How can an antibody grip a surface where greasy side chains sit among amides and charges of both signs? The site here, on an exosome protein from Thermoprotei (possibly one domain of it), mixes leucine and isoleucine with asparagine, lysine and glutamate. Covering such a surface displaces water, so buried polar groups need new partners.

Target sequence: MVKVMSLNFSASCHATEDVEKVKRAMLNLIPEDLRKKVSFDEQILKGHYGNPIIRLSFNLKGEDAEKTLRHIAKNIDEISKRLLNASLNLRLELPKLYLRFSKQEAYLGKIVLEDSDDIVKVVVSFSTKKTEALIKYLEKIGLI

Starting antibody Fv: VH: EVQLVESGGGLVQPGGSLRLSCAASGFTFSSSGMSWVRQAPGKGLEWVSVIGDDGDTYYADSVKGRFTISRHNSKNTLYLQMNSLRAEDTAVYYCARGKTNLGVWGQGTTVTVSS VL: DIVMTQSPSFLSASVGDRVTITCRASQGILNFLAWYQQKPGKAPKLLIYAANMLQSGVPSRFSGSGSGTEFTLTISSLQPEDFATYYCQQTFDQENPTFGQGTKLEIK

Predicted starting complex, target first:
Amino acid sequence: MVKVMSLNFSASCHATEDVEKVKRAMLNLIPEDLRKKVSFDEQILKGHYGNPIIRLSFNLKGEDAEKTLRHIAKNIDEISKRLLNASLNLRLELPKLYLRFSKQEAYLGKIVLEDSDDIVKVVVSFSTKKTEALIKYLEKIGLI
Amino acid sequence: EVQLVESGGGLVQPGGSLRLSCAASGFTFSSSGMSWVRQAPGKGLEWVSVIGDDGDTYYADSVKGRFTISRHNSKNTLYLQMNSLRAEDTAVYYCARGKTNLGVWGQGTTVTVSS
Amino acid sequence: DIVMTQSPSFLSASVGDRVTITCRASQGILNFLAWYQQKPGKAPKLLIYAANMLQSGVPSRFSGSGSGTEFTLTISSLQPEDFATYYCQQTFDQENPTFGQGTKLEIK
């Protein structure tokens, strides 16, 4: 039986961006009733030219992780779902699945896959390292 | 520019040991899996070992128990420790970025196991 | 182990020809298949991943198809630089990502 162990969310907030808008984009990817429970970790980094970058992250575990992955599966854009299915072998490094969502679309409440530098990264950790079992699970919950 | 450079190949007698290195640059080494692939003279490609970014290691049956893959992330370096070498280990050894879909390869280092 | 079997092992063709190389997996591997080109004395180059996706910089005359257990690499119009050995690799079992035995493509 495949279990979802955790989801780790992260995004960069550049010096010209509003931190609260980036946090909202990240929270829009999770079920509404979990949003007030989230505690952000904030790390200040220096970019290439010394400009400040804030790395925002939070982690969901156990039941909250499972619920959130099912929420994403239910609400993911249909084109994104087809893209994920077609590119799954690029996003799997078992037991992890690496997802990248548009930061802009997330702010607008849409769950859209995007492979750019301006994204919310979601790393899903599973209980299995078996490709076939994971794919069956992802099909079952409707993510692919 | 992404680059991989192997070193440490050479002539060694059967039963000997050799350590291969692969120096990486141009990408975030600590976030990438890495592979060793070998090719005996006149033969095809044979995967040898893979190491994940999580440090998990896997080996082909032909080398299991004799070879050890490892990585030093702060030095951007991948290693292959080869012990109890046999004539059939004679090959060009390549390092490659990734566990699968190997888009970047080194130019290889030659290991010859001969009396 | 997932055994990858290529056919033919050897192929002779002329510039301008259309050629097809086949790779068969011993079990279903979905679209988790890569194709590589290797010229004498050089490291392999990735051509195609995910069965049909061209790697950046690979000419459009190369294409891949198939899923499950049967896969093909097609070169629509051979160029002089395409004479090489071609390998498939299954990427389904990330703990044991085996290669096919290779197909050598030579000038006729």

Every structure and binding verdict here comes from computation, not experiment. Numbering is sequential along each chain. Binder residues are marked heavy or light; all others belong to the target. Each design makes one substitution in the baseline, the best design so far.

## Design 1: light 52

Light N52, in CDR-L2, has no steady target contact. What does N to S at position 52 do?

Result: The substitution is computed to be neutral. Serine finds no partner either, probably lying too far away to matter.

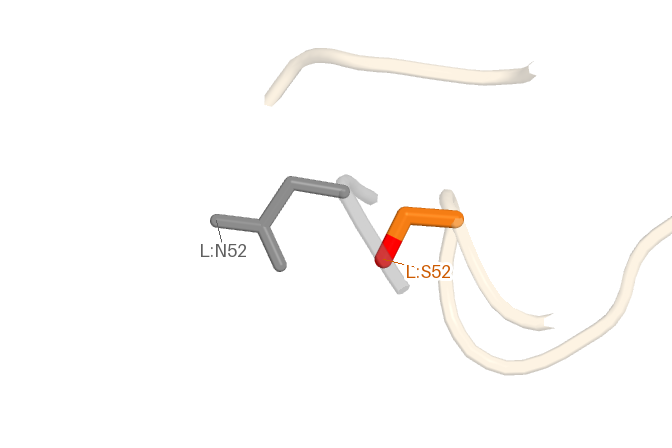
Light N to S at position 52, with no target residue close enough to draw; close-ups show old side chains gray, new ones orange and target residues blue. Only one of the repeated predictions is pictured each time, with dashes for its possible hydrogen bonds; the text goes by what most predictions agree on, which may be fewer bonds.

## Design 2: light 32

Light F32, in CDR-L1, lies against N89, L92, T131 and I135. How does F to W at position 32 fare?

Result: The computed effect is neutral. Tryptophan gains L88 but loses I135, apparently an even trade.

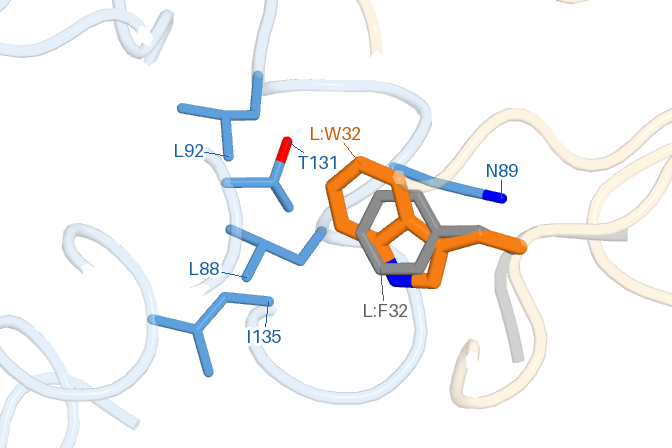
Light F to W at position 32, with L88, N89, L92, T131 and I135.

## Design 3: light 32

With light F32 covering that same patch, what follows from F to D at position 32?

Result: This is computed to be unfavorable. No reliable pose emerges, so the new contacts are unknown. A small carboxylate is probably a poor cover for nonpolar surface.

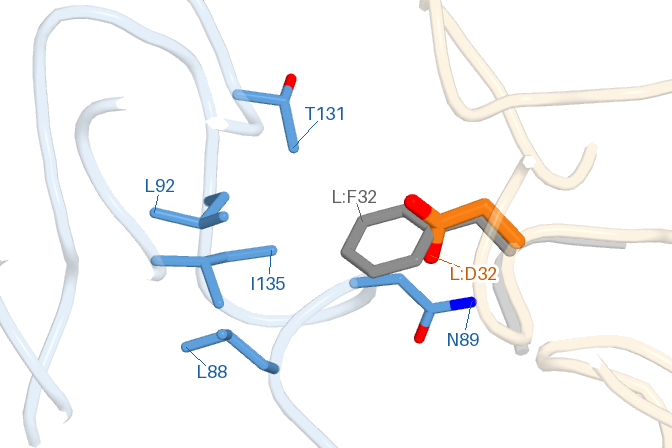
Light F to D at position 32, overlaid on the baseline pose, with L88, N89, L92, T131 and I135.

## Design 4: heavy 58

Heavy Y58, in CDR-H2, hydrogen bonds to K129. What about Y to W at position 58?

Result: The design is computed to be level with the baseline. Tryptophan rests against K129 and heavy D54 gains a salt bridge to it, perhaps offsetting the lost hydrogen bond.

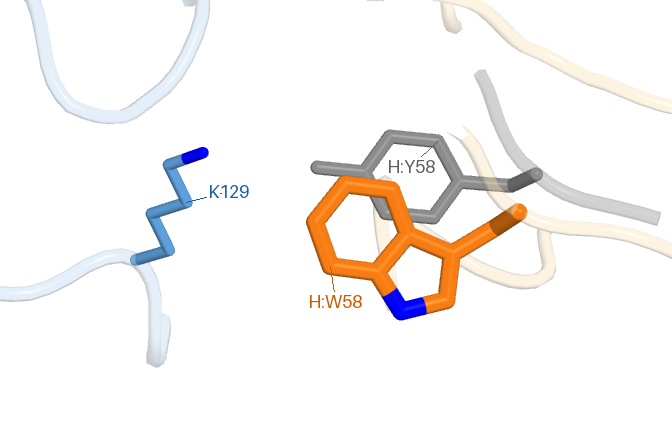
Heavy Y to W at position 58, with K129.

## Design 5: light 92

Light F92, in CDR-L3, contacts T131 and E132, and its backbone hydrogen bonds to T131. How does F to L at position 92 compare?

Result: Leucine is computed to be unfavorable, and its pose is uncertain. A broad aromatic face may be needed against this helix.

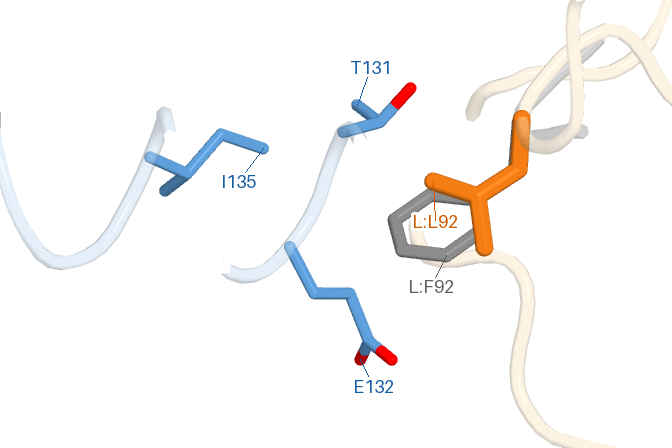
Light F to L at position 92, with T131, E132 and I135.

## Design 6: heavy 58

Heavy Y58 still hydrogen bonds to K129. What does Y to D at position 58 do?

Result: The substitution is computed to be strongly favorable and enters the baseline. Heavy D58 and light E95 both form new salt bridges with K129, and heavy D56 packs against it. A like-charge approach between heavy D53 and E93 also disappears. Surrounding the lysine with carboxylates probably supplies an attraction that neither aromatic ring offers.

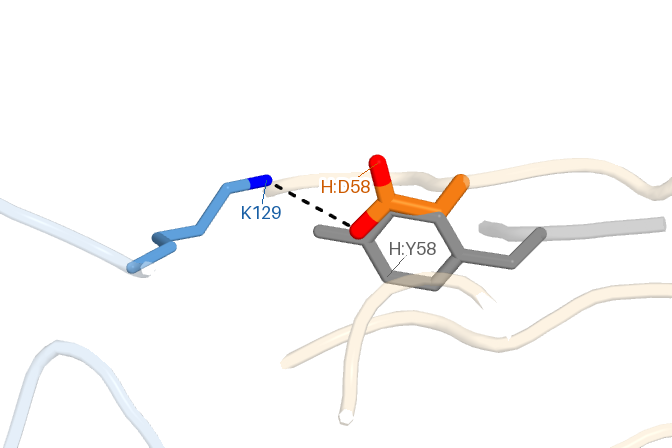
Heavy Y to D at position 58, with K129.

## Design 7: light 32

Light F32 now touches L88, N89, L92, T131 and I135. How does F to W at position 32 fare here?

Result: It is computed to be neutral. Tryptophan keeps all but I135, and light A50 leaves N89. The extra bulk seems to add nothing.

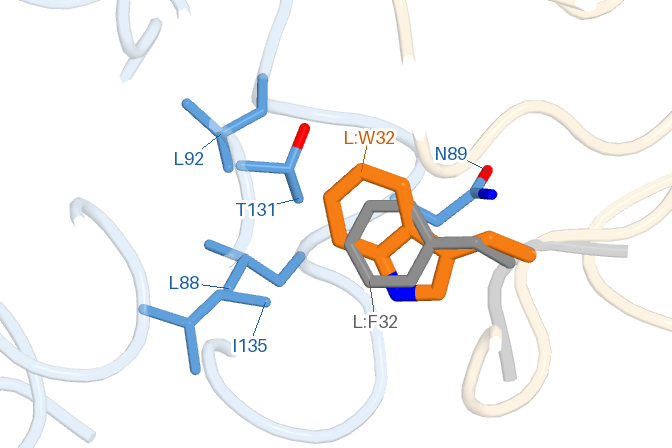
Light F to W at position 32, with L88, N89, L92, T131 and I135.

## Design 8: light 92

Light F92 meets T131 and E132. What comes of F to W at position 92?

Result: The computed outcome is unchanged. Tryptophan preserves these contacts, including the backbone hydrogen bond, and reaches I135. Either ring appears adequate.

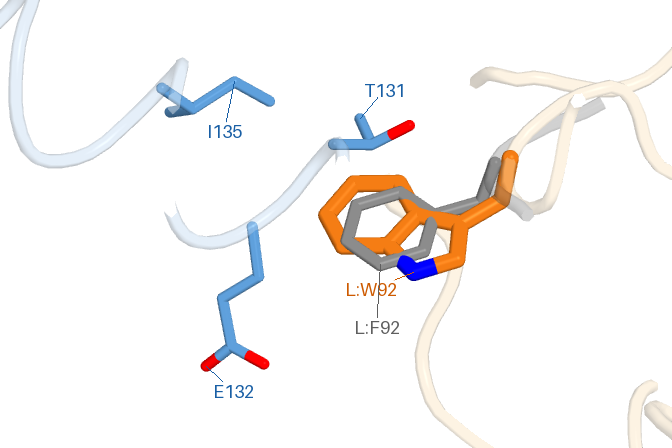
Light F to W at position 92, with T131, E132 and I135.

## Design 9: light 91

Light T91, in CDR-L3, hydrogen bonds to N89. What happens with T to L at position 91?

Result: Leucine is computed to be neutral. It makes no lasting contact, and heavy N101 and light A50 also let go of N89. A new salt bridge from heavy D54 to K96 may compensate.

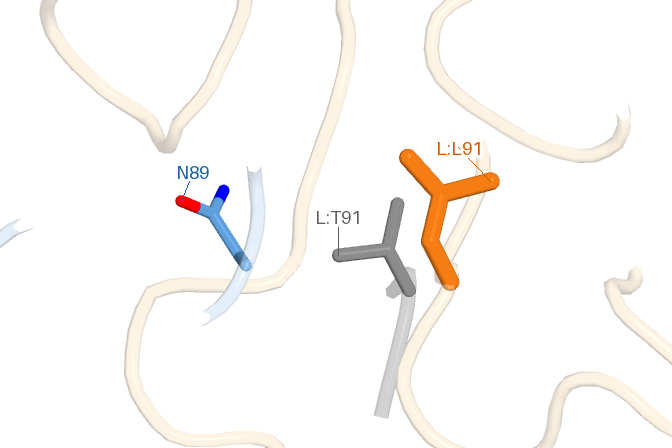
Light T to L at position 91, with N89.

## Design 10: heavy 54

Heavy D54, in CDR-H2, only grazes K96. How does D to Q at position 54 fare?

Result: Glutamine is computed to be unfavorable, although it packs against K96. Losing a negative charge near lysine likely outweighs the closer contact.

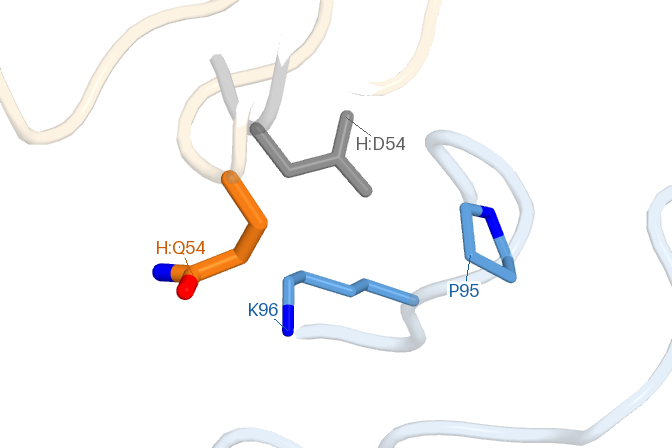
Heavy D to Q at position 54, with P95 and K96.

## Design 11: light 30

Light L30, in CDR-L1, just brushes I135. What does L to D at position 30 do?

Result: This design is computed to be strongly unfavorable. Aspartate also just brushes I135, so direct contacts do not explain the drop. Repulsion from E132 and E139 on that helix is one possibility.

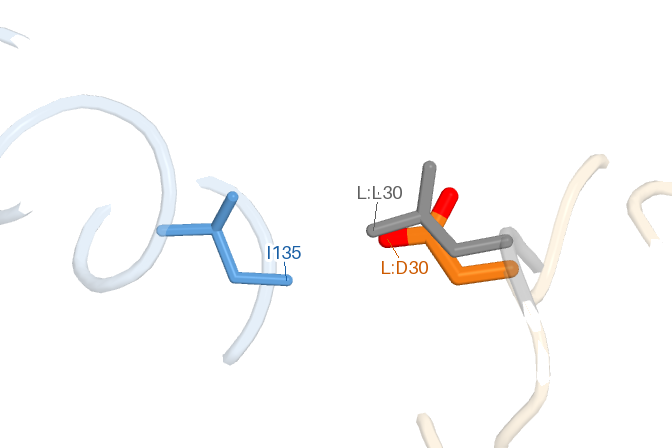
Light L to D at position 30, with I135.

## Design 12: light 30

Light L30 still has only that faint contact with I135. What does L to R at position 30 do?

Result: Arginine is computed to be favorable and joins the baseline. It hydrogen bonds to the side chain and backbone of N85 and packs against I135, which light F92 now also reaches, while light A50 leaves N89. Its long stem and hydrogen-donating tip seem suited to this mixed surface, and its charge may suit the nearby glutamates.

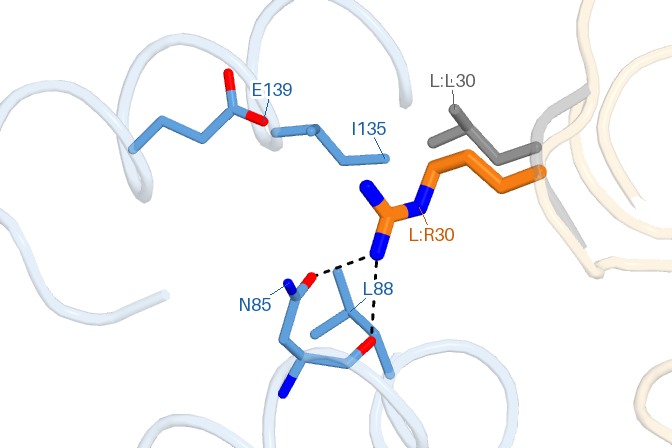
Light L to R at position 30, with N85, L88, I135 and E139.

## Design 13: light 32

Light F32 contacts L88, N89, L92, T131 and I135. With light R30 present, how does F to W at position 32 fare?

Result: The substitution is now computed to be unfavorable. Tryptophan touches the same residues, but light R30 gives up its N85 hydrogen bonds for a salt bridge with E132. Heavy D53 gains a hydrogen bond to Y98. The larger ring may displace the arginine, a cost absent when that neighbor is leucine.

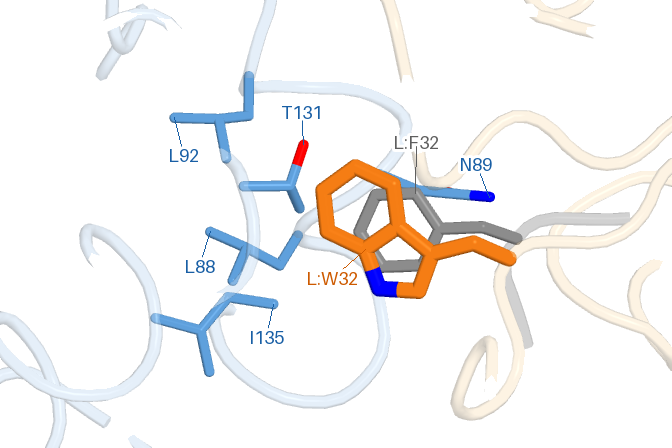
Light F to W at position 32, with L88, N89, L92, T131 and I135.

## Design 14: light 92

Light F92 now spans T131, E132 and I135. What comes of F to W at position 92?

Result: It is computed to make little difference. Tryptophan reproduces the packing and backbone hydrogen bond, suggesting that phenylalanine already covers the useful surface.

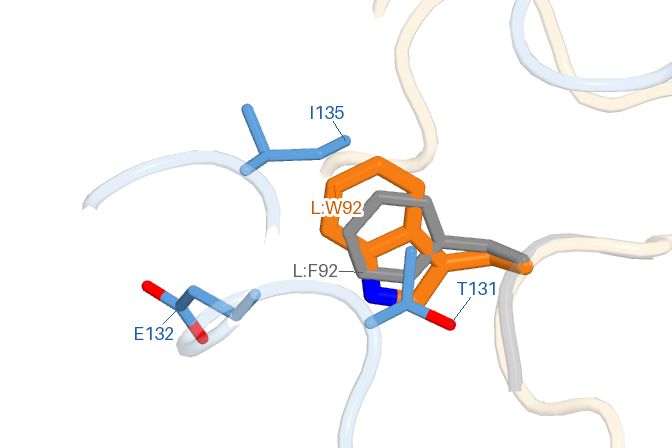
Light F to W at position 92, with T131, E132 and I135.

## Design 15: light 91

In this baseline, light T91 scarcely reaches N89. What happens with T to N at position 91?

Result: The change is computed to be favorable and is carried forward. Light N91 hydrogen bonds to N89, light A50 returns to N89, and heavy D53 no longer crowds E93. An amide probably reaches and pairs with the target's amide better than threonine or leucine can.

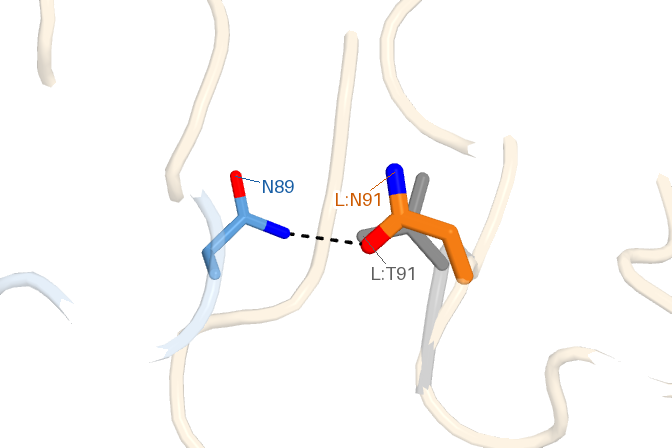
Light T to N at position 91, with N89.

## Design 16: light 32

Light F32 now rests on L88, N89 and L92. With light N91 present, how does F to W at position 32 fare?

Result: Tryptophan is computed to be unfavorable, despite adding T131 and I135. Light R30 again swaps N85 for E132, and light N31 loses its hydrogen bond to the A86 backbone. These losses seem to outweigh the extra packing and a new heavy D53 salt bridge with K96.

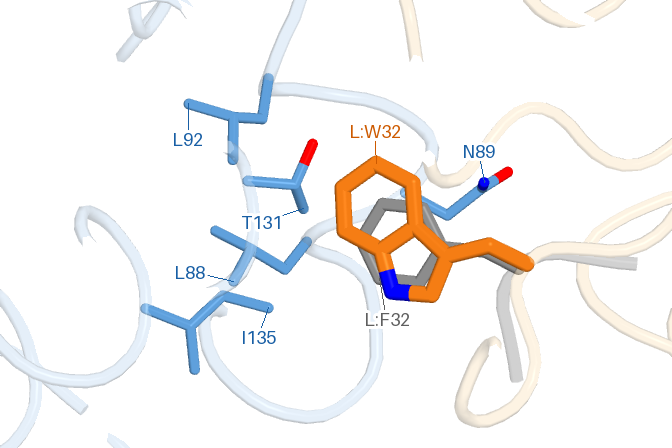
Light F to W at position 32, with L88, N89, L92, T131 and I135.

## Design 17: light 49

Light Y49, a framework residue, lies against L90. What does Y to W at position 49 do?

Result: The computed effect is unfavorable. Tryptophan keeps L90, but light R30 loses the N85 backbone and light F92 loses I135. Salt bridges appear from light R30 to E139 and heavy D53 to K96, yet the bulkier ring may shift the interface into a poorer fit.

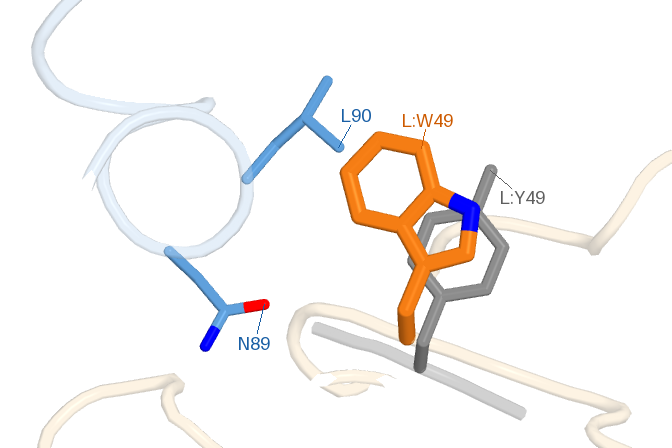
Light Y to W at position 49, with N89 and L90.

## What this target wants

Design 15 is the best overall, combining heavy D58, light R30 and light N91. Its interface is modelled with confidence, and its predicted binding is far better than at the start.

Final antibody Fv: VH: EVQLVESGGGLVQPGGSLRLSCAASGFTFSSSGMSWVRQAPGKGLEWVSVIGDDGDTDYADSVKGRFTISRHNSKNTLYLQMNSLRAEDTAVYYCARGKTNLGVWGQGTTVTVSS VL: DIVMTQSPSFLSASVGDRVTITCRASQGIRNFLAWYQQKPGKAPKLLIYAANMLQSGVPSRFSGSGSGTEFTLTISSLQPEDFATYYCQQNFDQENPTFGQGTKLEIK

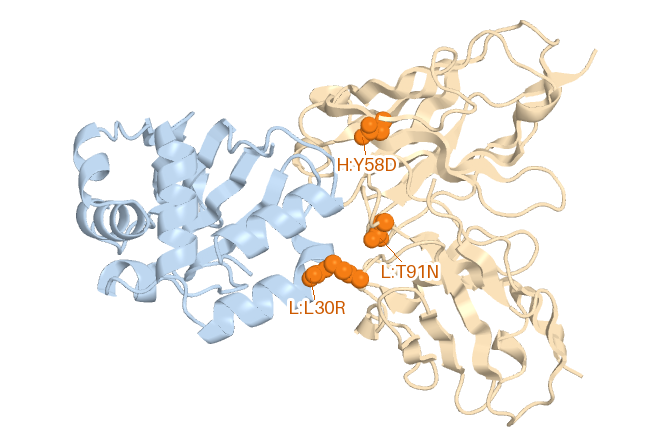
The final complex, target pale blue and binder pale orange, with side chains that differ from the start as orange spheres.

The predictions favor carboxylates facing the target's lysines: heavy D56 and D58 at K129, heavy D54 at K96 and light E95 at K130. They favor hydrogen-bonding side chains at its asparagines, with light R30 at N85 and light N91, alongside heavy N101, at N89. Heavy K99 and light Q94, both untested, hold the backbone of the loop around L94.

For packing, the predictions favor phenylalanine at light 32 over L88, N89 and L92, either phenylalanine or tryptophan at light 92 over T131, E132 and I135, and tyrosine at light 49 over L90.

They count against aspartate at light 30 or 32, leucine at light 92 and glutamine at heavy 54. Tryptophan at light 32 or 49 is also disfavored with light R30 in place, where extra bulk appears to cost hydrogen bonding to N85.